# Point mutations in a nanobody designed against an Actinomadura CATRA-associated protein

The starting design was a 113-residue nanobody (VHH) modelled against a helical surface of a CATRA-Associated Small Protein domain-containing protein from Actinomadura. All structures and effects on binding described here were computed, not measured.

Target sequence: MEKPLQAEAIGILREVLEWRLPRVRWERVERRLDDVAGALAEGDPANLRNAVYALELSGPDRAARIEDVLVLAPPPPTRERVGELVHRLESSVETPPAQVASGREDDASAG

Starting nanobody: EVQLVESGGGVVQPGGSLRLSCVASRIISELYFMAWYRQTPGNQRDWLATITYSGTTNYADSVKGRFTVSRDNAKNTVYLQMNSLRPEDTALYYCRDVLYDYWGQGTLVTVSS

Here is the predicted structure of the unmutated complex.
């Protein structure tokens, strides 16, 4: 994986931690995080770039009507997911298999 | 802000065991995604293990089966149980809050006869 894409993805993932969004918007963010996870598992940089962009677009809007809706910090499962994705991005010079595919040795030099 | 404090390092013979502790000093680190690393002189830090808030763990192949990570939320602490230690496990061991990128100062483990 290219280092500039890796760094950009980690940066956007950490920005999620600062977001304050209504509950229903967090459900959409979690789907975008699933898309990032899937793109990492497939090892396709174009898909990863698109997934990260879609995640970034799911963040807070500058629209003023948010003040009439209860906004929340990231729920605990979302925070855990962000940490997981940051970890996978940092440990991957080559995209590792999914977290359950412990028998894949194709990425042998990087556990 | 948040500080992580590792402890439990020491000198042990090959085949021995040690348990490392990592205590978060501030409540704002609720240990959402924690990791253990180690570093030998002249090398990059090597990832060893992760543990999530929900308790899911993952391990590097080099330590799988010998090292176990666990957590005690009441003490805001993560542990690394190291069994069947080998001379190549000699290193400075760090814990890290991956979510916020906080690192401890490390605790030294020496495995020698």

Residues are numbered sequentially along each chain, not by an antibody scheme. In CDR3, the backbones of V98 and L99 hydrogen-bonded to target R14. V98 lay against target V86 and H87, L99 against target L17, R79 and V82, and Y100 against target L17. Binder R96 formed a salt bridge with target E90.

In CDR1, Y32 rested on target P76 and R79, and F33 covered target G83, E84 and H87. Binder W47 and T50 also met that histidine, while T52 and S54 in CDR2 hydrogen-bonded to target E80.

## 1. V98→F

The V98→F variant was predicted to bind far worse than the starting design. Valine had fitted against target V86 and H87 while its backbone bonded to target R14, but with phenylalanine the nanobody could not be placed reliably. The ring was probably too large for a position so close to the helix.

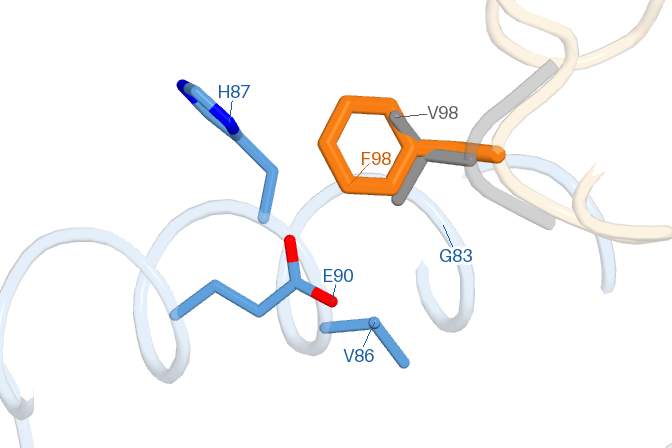
Binder V98→F, with the old side chain in gray, the new one in orange, and target G83, V86, H87 and E90 in blue. In every panel, a dashed line is a polar contact in that particular model; only those that persist from model to model count as bonds in the text.

## 2. L99→I

The modelled interface deteriorated with L99→I. Isoleucine kept the backbone hydrogen bond to target R14 and the contacts with L17 and R79, but it touched target G83 instead of V82, and the nanobody moved. Because the two side chains are equal in size, the cost may have come from branching next to the backbone.

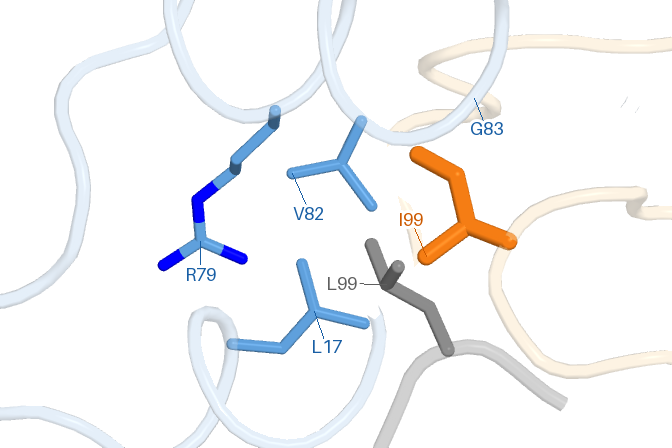
Binder L99→I beside target L17, R79, V82 and G83.

## 3. T52→Y

T52→Y in CDR2 was predicted to be strongly deleterious. Threonine had both touched and hydrogen-bonded to target E80, whereas the variant had no dependable binding mode. Tyrosine also offers a hydroxyl, but at the end of a bulky ring that may not have fitted here.

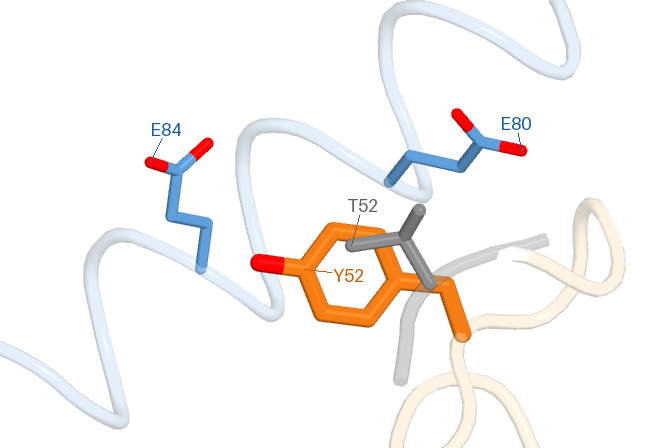
Binder T52→Y with target E80 and E84.

## 4. G55→Y

The G55→Y variant was predicted to bind better than the starting design and became the best design so far. Neither glycine nor tyrosine at this CDR2 position held a consistent contact with the target. The nanobody did shift, and its CDR3 residue D101 came to rest against target R14. The benefit may therefore have been indirect, since no local contact explained it.

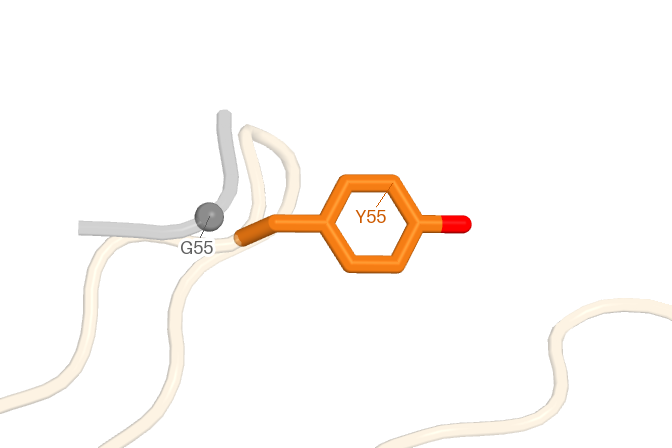
Binder G55→Y, with no target residue near enough to be shown.

## 5. L99→A

With L99→A added to G55→Y, the modelled interface improved, and both mutations were carried forward. Alanine gave up leucine's contacts with target L17 and R79 but retained target V82 and the backbone bond to R14. Its neighbour, binder V98, gained a contact with target G83. A small side chain may have let the loop settle against the helix in a way that neither leucine nor isoleucine allowed.

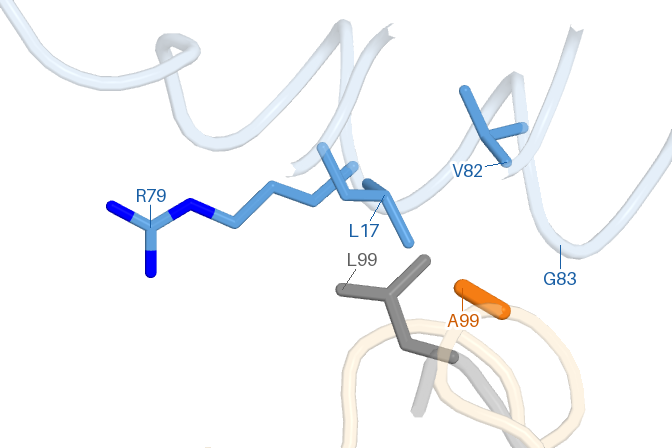
Binder L99→A among target L17, R79, V82 and G83.

## 6. V98→G

The V98→G variant was predicted to bind much worse than the best design so far. The mutation removed the side chain that had lain against target G83, V86 and H87, and no convincing complex emerged. Glycine can still form backbone hydrogen bonds, so lost nonpolar packing or a more flexible loop was the likelier cause.

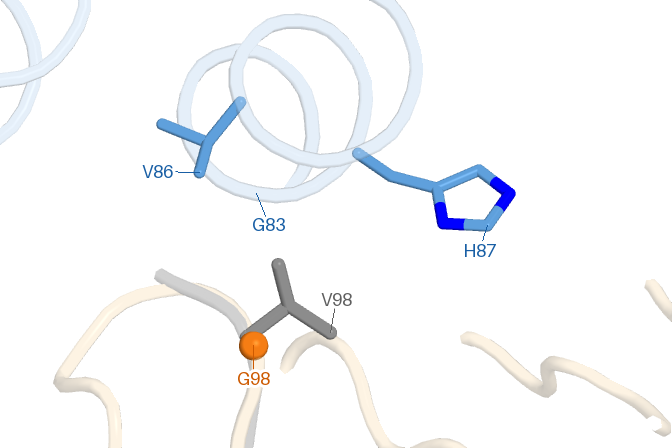
Binder V98→G opposite target G83, V86 and H87.

## 7. V98→H

V98→H was predicted to be highly deleterious. Histidine preserved the backbone bond to target R14 and the contacts with G83 and H87, but it lost target V86 as the nanobody repositioned. Together with the phenylalanine and glycine variants, this suggested a site that needed filling but suited only a compact nonpolar group.

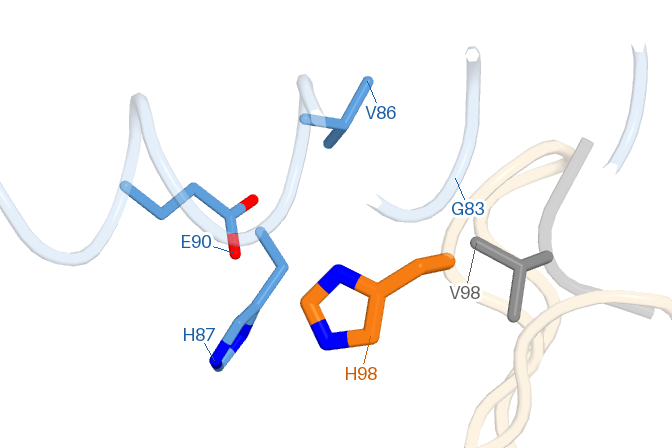
Binder V98→H near target G83, V86, H87 and E90.

## 8. R96→V

The modelled interface deteriorated sharply with R96→V. Arginine had paired with target E90, although it also sat near the positive charge of target R14. Valine made no lasting contact, and the binding geometry changed. The salt bridge was apparently worth more than any relief from charge repulsion.

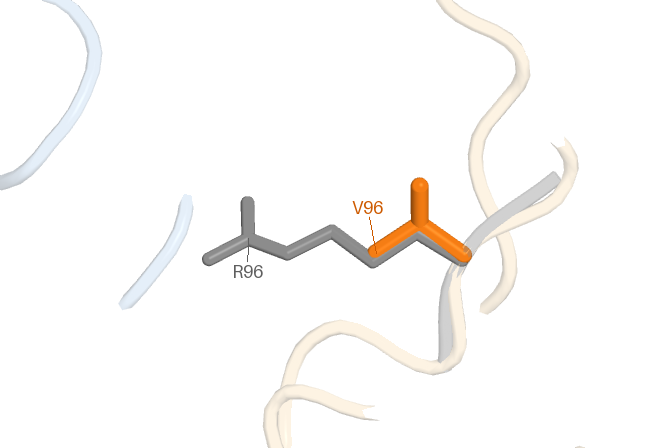
Binder R96→V, with the old binder superimposed on the new pose and no target residue close enough to be drawn.

## 9. F33→T

F33→T in CDR1 gave a variant predicted to bind far worse. The phenyl ring had spanned target G83, E84 and H87, and with threonine the placement of the nanobody became uncertain. A glycine leaves an open patch on a helix that a flat ring can cover, and threonine was probably too short to do so.

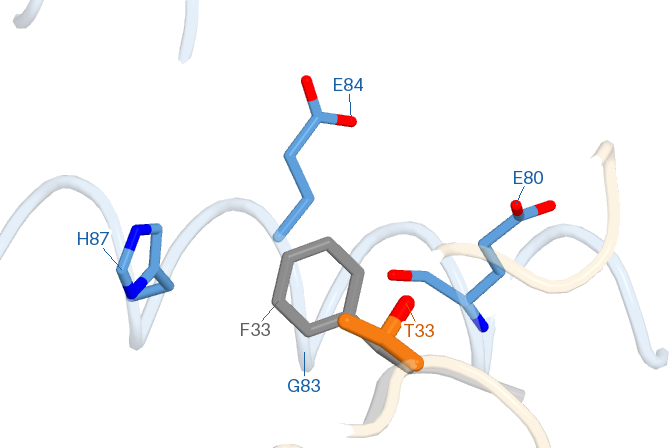
Binder F33→T, laid onto the earlier design's pose, with target E80, G83, E84 and H87.

## 10. T56→I

T56→I in CDR2 was predicted to be beneficial and joined G55→Y and L99→A in the best design so far. Threonine had had no regular partner, whereas isoleucine packed against A98 in a loop of the target. As the nanobody shifted, binder Y100 gained a contact with target R79, and binder T52 lost its hydrogen bond to target E80. The added packing plausibly outweighed the lost bond.

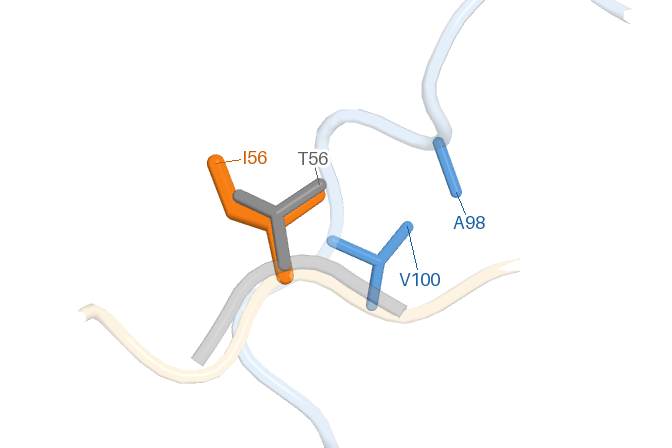
Binder T56→I with target A98 and V100, the old binder being superimposed on the new pose.

## 11. Y32→K

Compared with this triple mutant, the Y32→K variant was predicted to bind much worse. Tyrosine had rested on target P76, R79 and E80, and lysine yielded no well-defined complex. Lysine might have paired with E80, but it lacks a broad face to lay against proline and may have been repelled by R79.

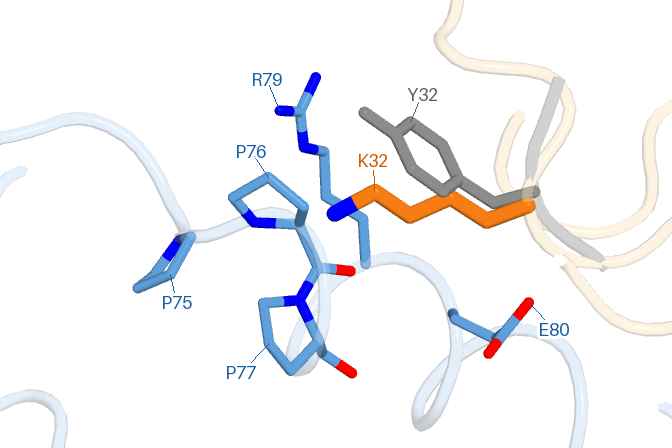
Binder Y32→K, laid onto the earlier design's pose, beside target P75, P76, P77, R79 and E80.

## 12. F33→L

With F33→L, the modelled interface deteriorated greatly. Leucine still reached target G83 and E84 but not H87, and binder A99 lost its contact with target V82. Hydrophobicity alone thus seemed insufficient at this position, where the reach and flatness of the ring probably mattered.

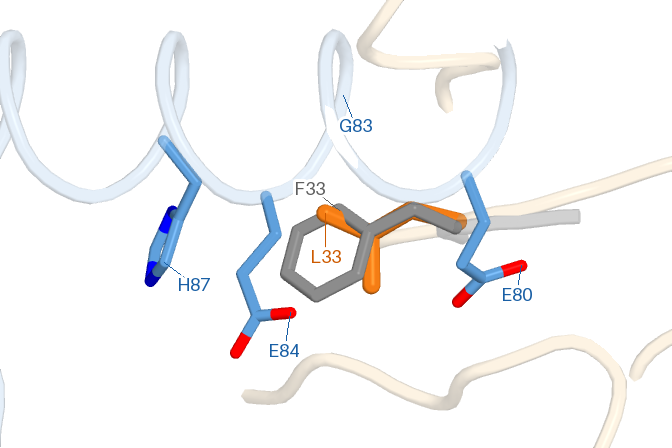
Binder F33→L against target E80, G83, E84 and H87.

## 13. F33→E

F33→E was predicted to be severely deleterious. Without the ring that had covered target G83, E84 and H87, no reliable pose was found. Glutamate would also bring a negative charge near target E80 and E84. Repulsion may have contributed, although the uncharged replacements suggested that losing the ring was damaging enough.

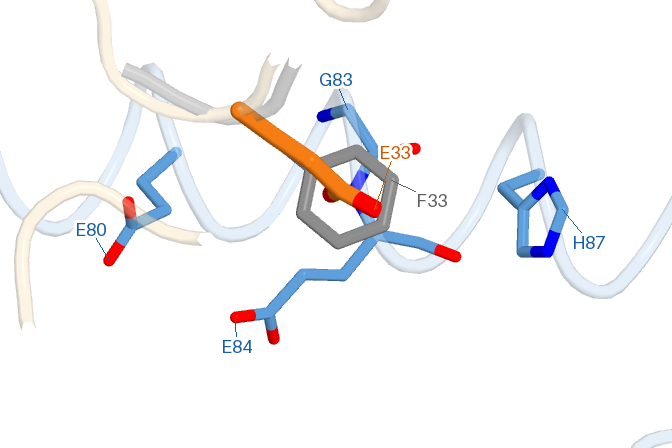
Binder F33→E, laid onto the earlier design's pose, near target E80, G83, E84 and H87.

## 14. Y100→T

The Y100→T variant was predicted to bind worse. In CDR3, tyrosine had bridged target L17 and R79, while threonine only grazed L17. The shorter side chain presumably could not cover both the leucine and the aliphatic stem of the arginine.

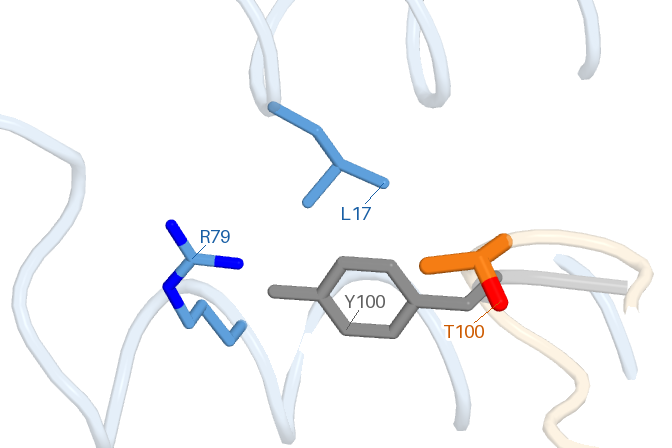
Binder Y100→T with target L17 and R79.

## 15. Y55→P

Y55→P was predicted to be roughly neutral, and tyrosine was retained. In the best design so far, Y55 now lay against target G103 and R104 and shared a backbone-to-backbone hydrogen bond with G103. Proline kept none of these contacts, and the nanobody moved. The contacts did not explain the unchanged outcome, which suggested that they contributed little.

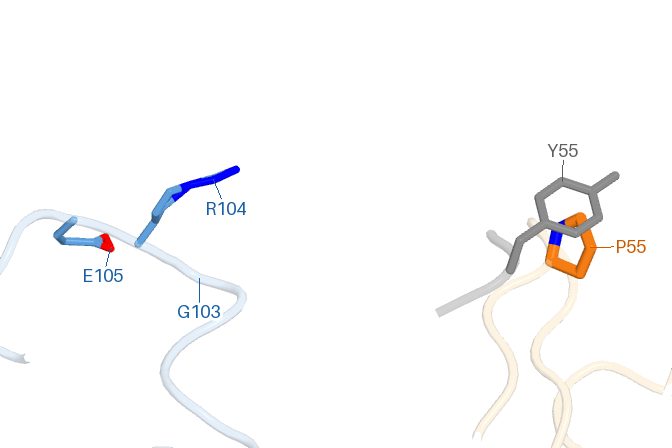
Binder Y55→P next to target G103, R104 and E105.

## 16. D101→Q

The modelled interface deteriorated steeply with D101→Q in CDR3. Both side chains touched target R14, although the nanobody sat differently with glutamine. No salt bridge had been identified for the aspartate, so the cause was unclear. One possibility was that its negative charge had eased the close approach of binder R96 and target R14.

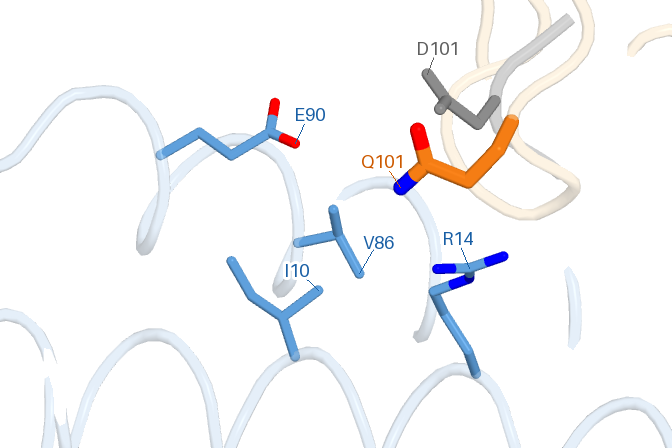
Binder D101→Q with target I10, R14, V86 and E90.

## Final design and the preferences of the target

The best design overall was G55→Y + L99→A + T56→I. It was predicted to bind far better than the starting design, and its interface was modelled with confidence.

Final nanobody: EVQLVESGGGVVQPGGSLRLSCVASRIISELYFMAWYRQTPGNQRDWLATITYSYITNYADSVKGRFTVSRDNAKNTVYLQMNSLRPEDTALYYCRDVAYDYWGQGTLVTVSS

CDR1 and CDR3 remained on the target helices, and target E80 was hydrogen-bonded by the backbone of binder Y53. The interface also extended onto the target loop, where binder I56 met A98, binder Y55 met G103 and R104, and framework S70 hydrogen-bonded to E105.

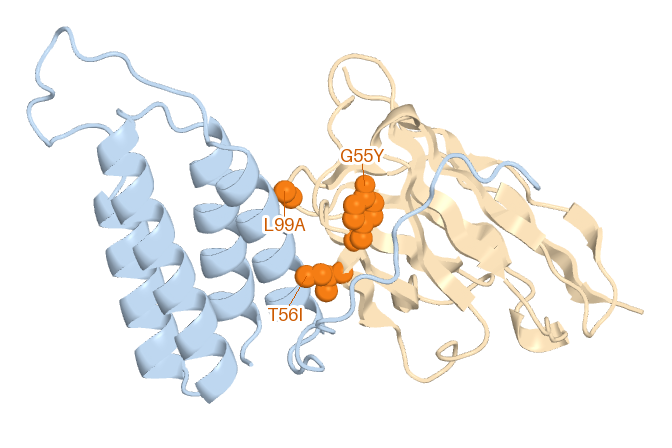
The final complex, with the target in pale blue, the binder in pale orange and the side chains that differ from the start as orange spheres.

The predictions favored a binder centred on the target helix around G83, V86 and H87, with an aromatic ring at binder position 33 and a compact nonpolar valine at 98. On either side, they favored tyrosines at binder positions 32 and 100 to cover target P76, R79 and L17. They also favored keeping binder R96 opposite target E90 and binder D101 beside target R14, the residue bonded by the CDR3 backbone. A small alanine was preferred at binder position 99 and a hydrophobic isoleucine at 56. Position 55 was more permissive, with tyrosine preferred to glycine and proline about as good as tyrosine.

The predictions argued against rings or glycine at binder position 98, isoleucine at 99 and a bulky ring at 52. They likewise disfavored giving up the aromatic side chains at 32, 33 and 100 or the charges at 96 and 101.